Researcher: The target is the head decoration protein.

Target sequence: MNVKTETVTATKEILYNDHYVGKPYTVSATGVTANSEGKKIVPAGTILPANDATAEGVLLFDTNVTDGDRTATIVIHGFIKSAALPAAPAAEAKTALKDIQFIG

Starting minibinder sequence: SSSSLDAEIAALERWLREYKDYEKFVKDILAAGKPSDGSVASPEEIAWIKKNGKRYLKKIKKEIKETKKKIEKKKAKKAQ

The predicted pose of the binder on its target:
């Protein structure tokens, strides 16, 4: 069973399988560096709010915050491919994310 | 803005409905080993629920309560 709060037809690159629980999460534009096209993109697989003991979930899709904060989806329970993430999960983040299994 | 706040509230309300459905799914797996709606649960999720499900139900209940409060706060802010 899949529990989703927002559904996009794009490939879910970070998911090991199709089982996950998503939750609405406001992604902050604060501190996000614009790319060469002037866009502020928080990449899929980013651990939010930070890759540390405060972690609440893993961002499901690339999220464009160029024009300000954006409501998106974080995975709060599921099976995630560690190799597909933009940065390796910190040990403290894994401890905080008790309901996520990082595969690989 | 008021329209952004409406979208946030709608997303949270949709998530509450889906999360309550997931709570039932967890309860069904703990009680009967399978979903009551005829769907097929993955072996990985069944195994995870058998190990973690009782703890996770407590978390779901807490998160539903907190989300209802968040929705009420956002509705009150909208009315101002």
């Amino acid at each position: 069973m899949n529990v989703k709060t927002e559904t996009v037809t794009a490939t879910k690159e970070i998911l090991y399988n199709d089982h996950y629980v998503g939750k609405p999460y406001t992604v902050s534009a604060t501190g996000v560096t614009a790319n060469s096209e002037g866009k502020k993109i928080v990449p899929a697989g980013t651990i939010l709010p930070a890759n540390d003991a405060t972690a609440e979930g893993v961002l499901l899709f690339d999220t464009n915050v160029t024009d300000g904060d954006r409501t998106a989806t974080i995975v709060i329970h599921g099976f995630i491919k560690s190799a597909a993430l933009p940065a390796a999960p910190a040990a403290e983040a894994k401890t905080a994310l008790k309901d996520i299994q990082f595969i690989g | 803005s008021s329209s952004s706040l409406d979208a946030e509230i709608a997303a949270l309300e949709r998530w509450l409905r889906e999360y309550k459905d997931y709570e039932k799914f967890v309860k069904d797996i703990l009680a009967a080993g399978k979903p009551s709606d005829g769907s097929v649960a993955s072996p990985e999720e069944i195994a995870w629920i058998k190990k973690n499900g009782k703890r996770y139900l407590k978390k779901i209940k807490k998160e539903i309560k907190e989300t209802k409060k968040k929705i009420e706060k956002k509705k009150a802010k909208k009315a101002q």

Modeller: Every structure and binding outcome here is a computer prediction, not a measurement.

Researcher: The first round makes L12W, W15V and Y19W in the binder's first helix. L12 grazes target P24, W15 lies against target K23 and P24 and hydrogen-bonds to the G22 backbone, and Y19 rests on target V21. Is the variant worth synthesizing for tighter binding?

Modeller: No, it is predicted to bind worse, so the starting design remains the parent. No reliable bound arrangement emerges. Valine may be too small to replace the ring at 15, though any of the changes could be responsible.

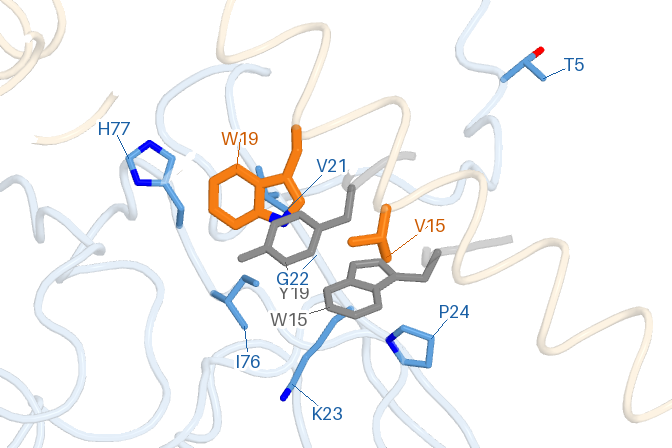
W15V and Y19W near target V21, G22, K23 and P24, with old side chains gray, new ones orange and target residues blue. The close-ups each come from a single predicted structure, whose polar contacts are dashed; the discussion ignores those that don't recur across predictions.

Researcher: Binder E45 hydrogen-bonds to target H19 and H77, and binder K59 forms a salt bridge with target D99. Would E45K and K59A, with W15T at the K23 and P24 contact, compromise the hold?

Modeller: Yes, the predicted hold is far weaker, and the parent stays. The binder cannot be placed with confidence, perhaps because it loses a ring and two polar anchors at once.

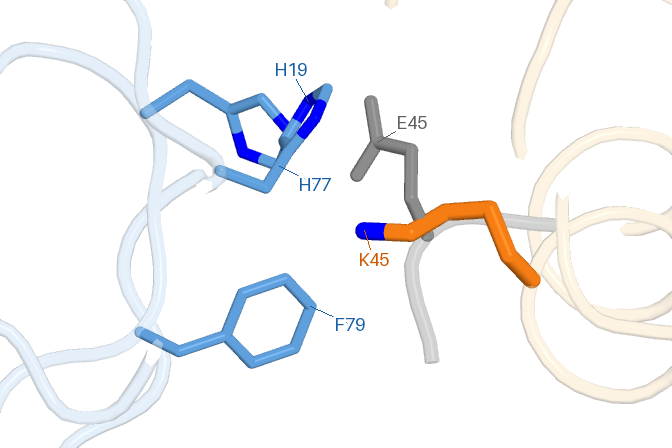
E45K, overlaid on the parent's pose, near target H19, H77 and F79.

Researcher: W15Y and Y19L alter the rings facing target V21 to P24, while I64K replaces a residue with no lasting target contact. Do they improve complementarity?

Modeller: Yes, predicted binding improves, and all three enter the parent. Binder Y15 lies along target G22, K23 and P24, and L19 just reaches target V21. The gain comes despite binder K70 nearing the like-charged target K23. A smaller aromatic ring seems sufficient at 15, but no single change can take the credit.

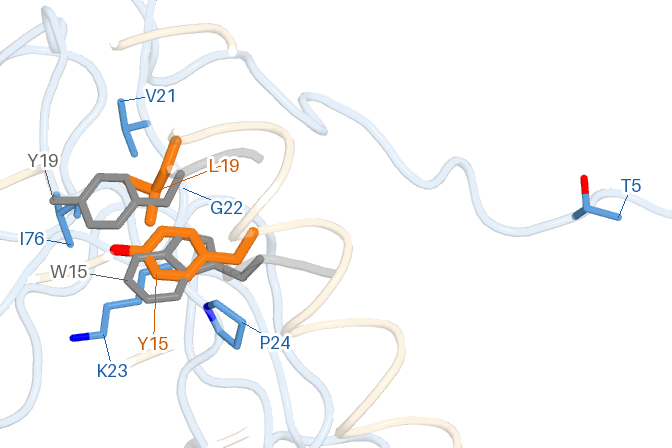
W15Y and Y19L beside target V21, G22, K23 and P24.

Researcher: How would you describe the impact of S4Y, R14Q and A41V? None of the old residues touches the target steadily.

Modeller: Positive, by prediction, and all three carry forward. V41, in the binder's loop, now rests against target H19. That added nonpolar surface may help, although its effect is not isolated.

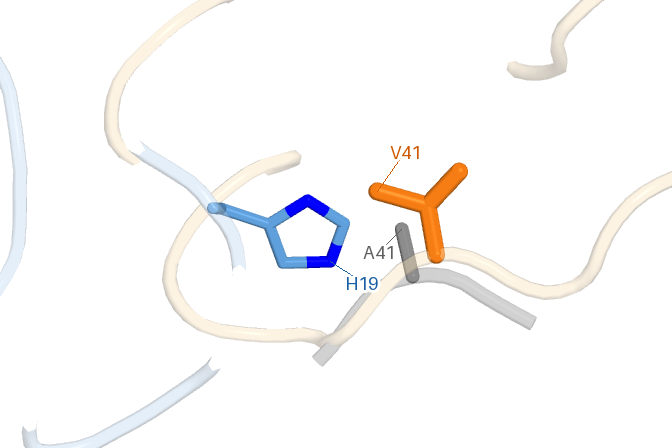
A41V beside target H19.

Researcher: Binder Y22 contacts target V21 and H77, F25 brushes target H19, and E45 meets target H19 and F79. Both Y22 and E45 hydrogen-bond to H77. Is a variant with Y22I, F25L and E45F worth making?

Modeller: No, it is expected to bind far worse. I22 keeps only target V21, L25 loses contact, and F45 lies against target H19, H77 and F79. Binder Y56 gains a hydrogen bond to H77, apparently too little to replace the lost bonds and the ring at 22.

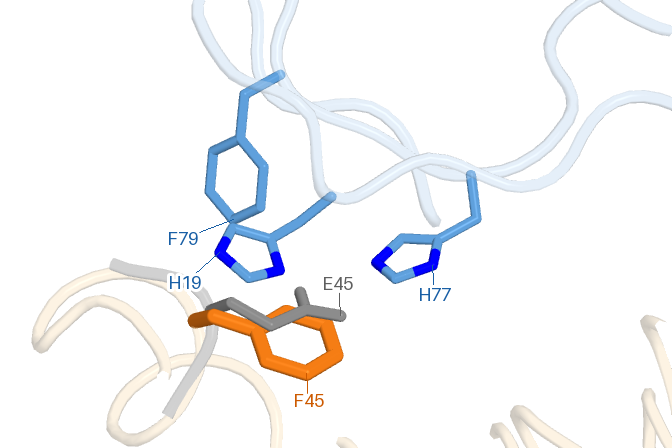
E45F among target H19, H77 and F79.

Researcher: E63, in the binder's second helix, forms a salt bridge with target K23. Would E63W loosen the hold?

Modeller: Yes, the predicted loss is large, so E63 stays. No dependable pose remains. Tryptophan cannot pair with lysine's charge as glutamate does, and its bulk may also fit poorly.

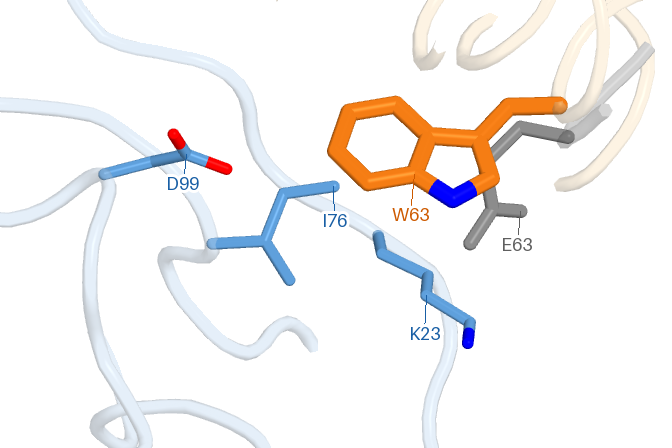
E63W near target K23, I76 and D99.

Researcher: Do E18K, E45L and Y56F improve the fit? Binder E18 skims target G22, E45 bonds to target H77, and Y56 leans on target H77 and D99.

Modeller: No, computed binding worsens sharply, and the placement is uncertain. Leucine cannot make glutamate's hydrogen bond, which is one possible cause.

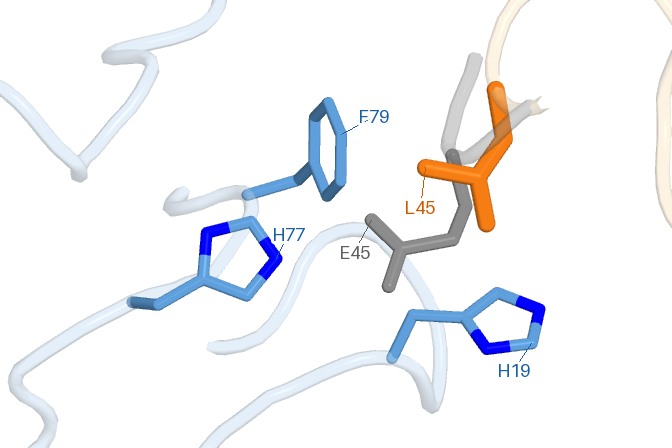
E45L, overlaid on the parent's pose, near target H19, H77 and F79.

Researcher: What is the impact of E18N, Y22I and R55F? Binder E18 sits by target G22, Y22 spans target V21 and H77, and R55 pairs with target D99.

Modeller: Strongly negative in the prediction, with no trustworthy pose. Removing a ring from one helix and a salt bridge from the other may unseat both.

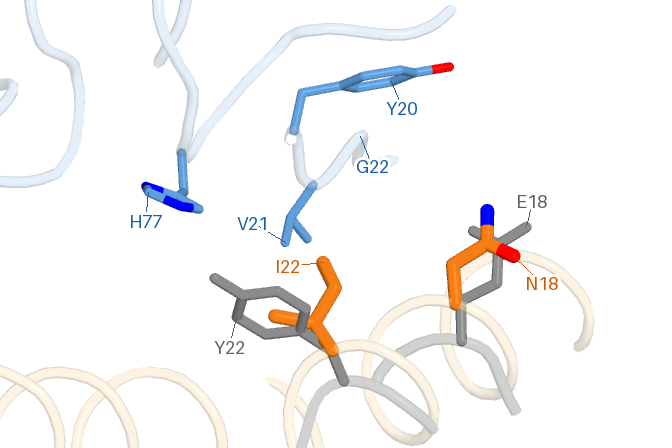
Y22I and E18N, overlaid on the parent's pose, near target Y20, V21, G22 and H77.

Researcher: Binder Y15 covers target G22 to P24, while Y22 and E45 bond to target H77. Is a variant with Y15L, Y22Q and E45K worth synthesizing?

Modeller: No, it is predicted to bind far worse, and the parent stands. It finds no clear seat, plausibly because two rings disappear as the charge at 45 reverses.

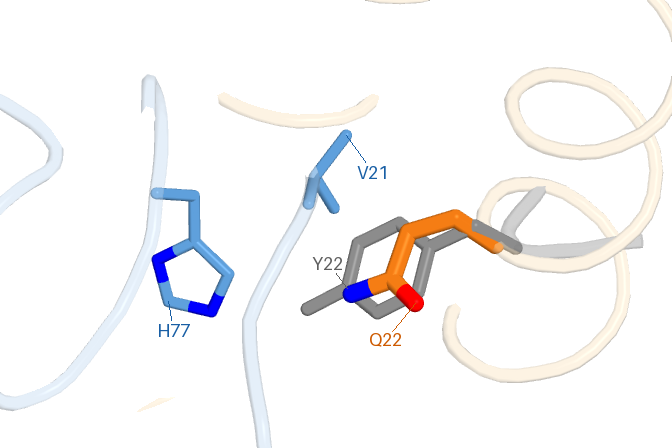
Y22Q, overlaid on the parent's pose, near target V21 and H77.

Researcher: Binder Y56 presses against target H77 and D99. Would Y56I compromise the hold?

Modeller: Unlikely; the predicted hold tightens greatly, and this becomes the parent. I56 only grazes those residues, but the binder shifts. Its Y15 gains target V21 and I76, and its E18 also meets V21. Binder Y22 loses its hydrogen bond to H77, and binder V41 and S42 lose their packing and backbone bond, respectively, with target H19. The smaller side chain probably lets the first helix settle more fully against the target's strands.

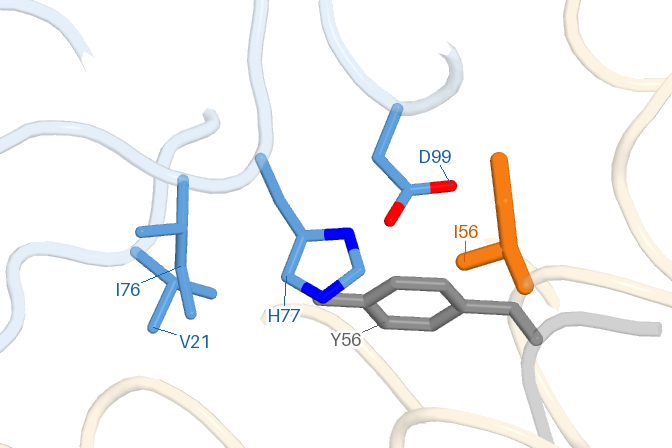
Y56I near target V21, I76, H77 and D99.

Researcher: Binder F25 now rests on target H19 and F79. Does F25H improve complementarity?

Modeller: No, predicted binding is about the same, so F25 stays. H25 packs against H19, and both it and binder E45 hydrogen-bond there. Those bonds may offset lost packing: position 25 with target F79, Y22 with target G78, and E45 with target Y16.

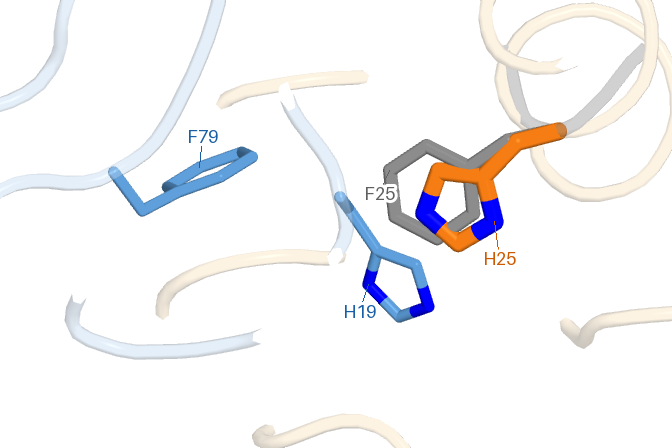
F25H beside target H19 and F79.

Researcher: Binder A7 has no stable target contact. How would you describe the impact of A7Y?

Modeller: Negligible, by prediction, and it is not kept. The tyrosine only brushes target T71, probably too lightly to matter.

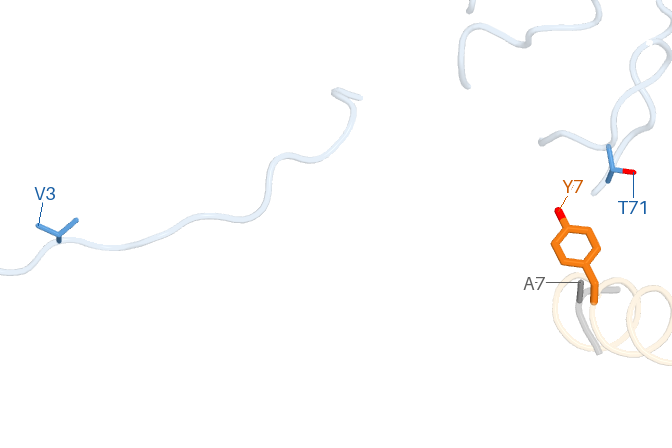
A7Y near target V3 and T71.

Researcher: Binder A11 grazes target P24, L19 rests on target V21, and Y22 nestles among target H19 to V21 and H77 to F79. Are A11I, L19Y and Y22P worth making together?

Modeller: No, expected binding is far worse. The binder moves, with I11 skimming target T71, Y19 skimming target G22 to P24, and P22 meeting target M1 and V21. Binder Y15 trades target V21, G22 and I76 for hydrogen bonds to A72 and T73. Proline removes the aromatic ring and may distort the helix.

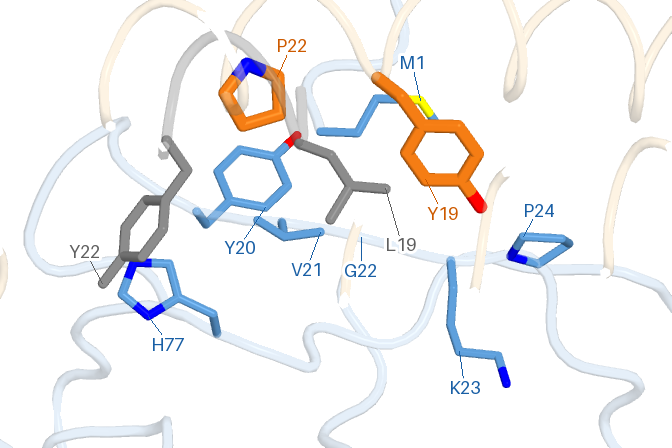
Y22P and L19Y near target M1, Y20 to P24, and H77.

Researcher: Would L19I, D37E and E44D compromise the hold? Binder L19 contacts target V21, D37 brushes target H19, and E44 hydrogen-bonds to target Q101.

Modeller: Yes, the modelled hold weakens. I19 scarcely reaches V21, E37 has no steady partner, and D44 only grazes Q101. Aspartate may be too short for the bond, and isoleucine's branching may suit V21 less well.

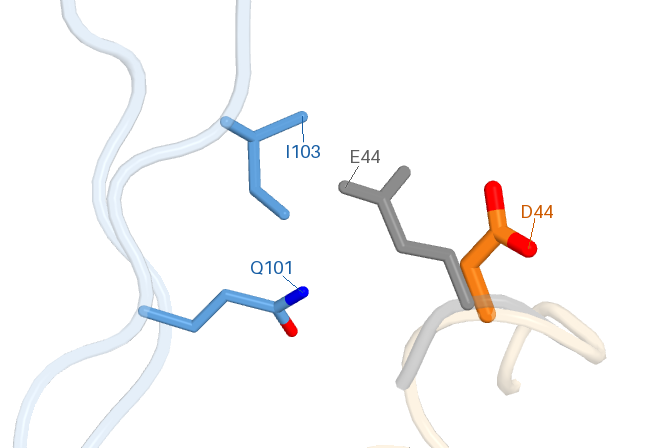
E44D near target Q101 and I103.

Researcher: Binder F25 meets target H19 and F79, W48 covers target F79 and D99 to Q101, and R55 engages the target's K98 backbone and D99 charge. Do F25D, W48Y and R55H improve the fit?

Modeller: No, predicted binding falls steeply, with no convincing pose. Less aromatic surface and a lost salt bridge are plausible causes that cannot be separated here.

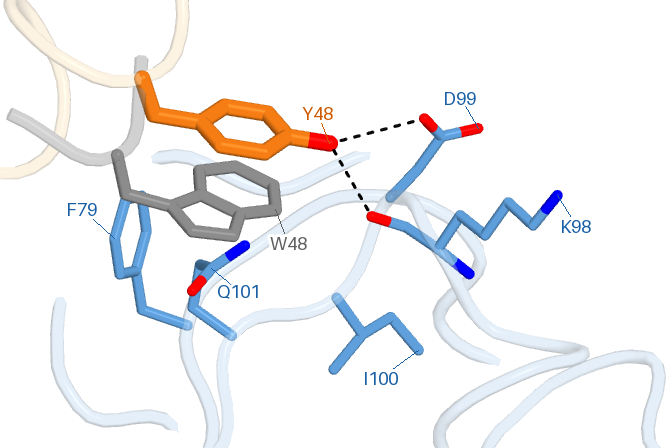
W48Y near target F79 and K98 to Q101.

Researcher: What is the impact of R17K, F25Y and R55K? Binder R17 has no steady partner, F25 lies on target H19 and F79, and R55 holds target K98 and D99.

Modeller: Negative, the prediction says. K17 stays free, Y25 keeps only H19, and K55 loses contact. Binder Y15, E44 and E45 also let go of target P24, Q101 and Y16, respectively. Lysine preserves the charge but may lack arginine's reach and bonding geometry.

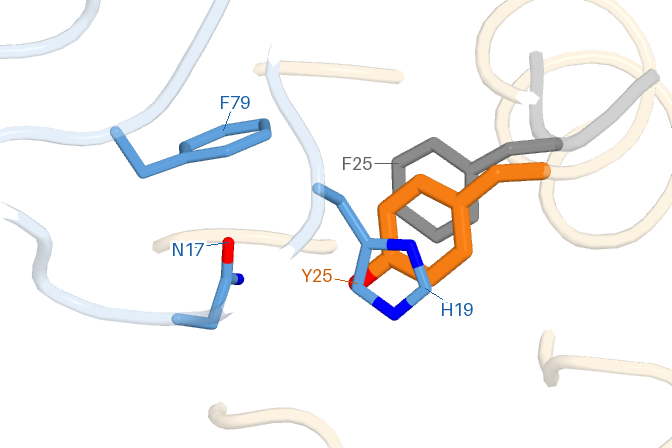
F25Y near target N17, H19 and F79.

Researcher: Binder Q14 grazes target K4, E18 touches target V21 and bonds to the G22 backbone, and E44 bonds to target Q101. Is a variant with Q14Y, E18Y and E44H worth synthesizing?

Modeller: No, it is predicted to bind far worse. Y14 loses contact, yet Y18 bonds to target Y20 and packs along Y20 to G22, and H44 still bonds to Q101. Binder E63 loses a hydrogen bond to target H77 but also escapes the like-charged D99. These contacts do not readily explain so large a drop.

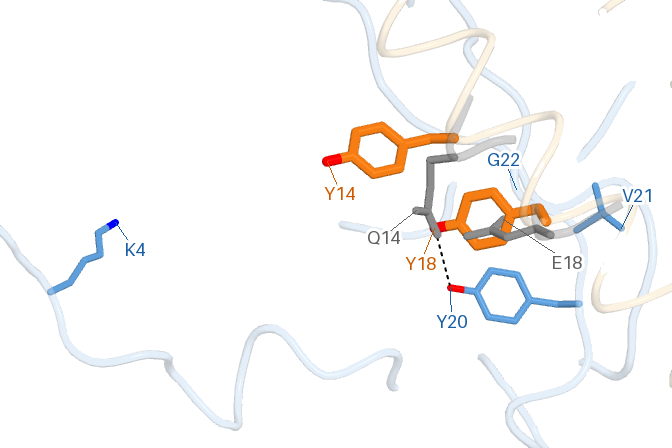
E18Y and Q14Y near target K4, Y20, V21 and G22.

Researcher: Would Q14N alone, at that light contact with target K4, compromise the hold?

Modeller: Unlikely; the computed hold stays about the same, and the parent keeps Q14. N14 makes no lasting contact, suggesting that touching K4 matters little.

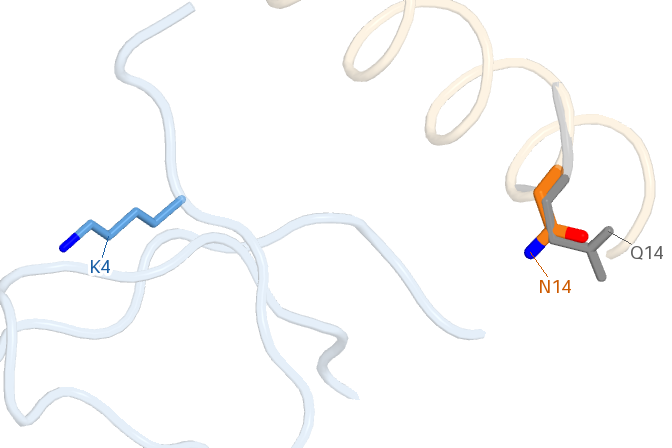
Q14N near target K4.

Researcher: Binder Y22 sits against target H19, Y20, V21, H77, G78 and F79. Does Y22N improve complementarity?

Modeller: No, predicted binding is far worse, and the binder has no reliable placement. This change isolates position 22, and suggests that a small polar amide cannot fill the space the ring occupies.

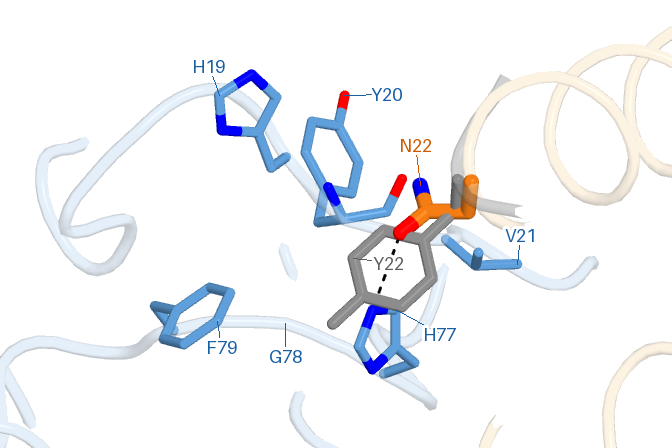
Y22N among target H19 to V21 and H77 to F79.

Researcher: Which design is best overall?

Modeller: The one carrying S4Y, R14Q, W15Y, Y19L, A41V, Y56I and I64K. It is predicted to bind far better than the start, with a confidently modelled interface.

Its sequence: SSSYLDAEIAALEQYLRELKDYEKFVKDILAAGKPSDGSVVSPEEIAWIKKNGKRILKKIKKEKKETKKKIEKKKAKKAQ

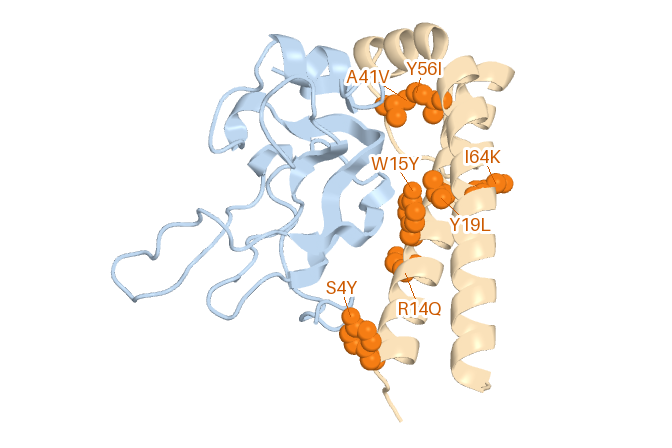
The final complex, with the target pale blue, the binder pale orange and side chains that differ from the start as orange spheres.

Researcher: What does this target want from a binder?

Modeller: The predictions favor aromatic rings laid against its strands. On the binder's first helix, Y22 spans target H19 to V21 and H77 to F79, while Y15 covers target V21 to P24 and I76. Binder L19 and E18 add packing on V21, with E18 also bonding to the target's G22 backbone. Position 25 accepts phenylalanine or histidine.

On the second helix, they favor W48 over target F79 and D99 to Q101, and isoleucine rather than tyrosine at 56. Long charged side chains surround these: binder R55 and K59 pair with target D99, and binder E44, E45 and E63 hydrogen-bond to target Q101, N17 and H77, respectively.

The clearest things to avoid are losing the ring at 22 and putting tryptophan at 63. Nonaromatic residues at 15, a shorter acid at 44, and replacements for E45, W48 or R55 also fare poorly in the predictions, though always alongside other changes, so those lessons are less certain.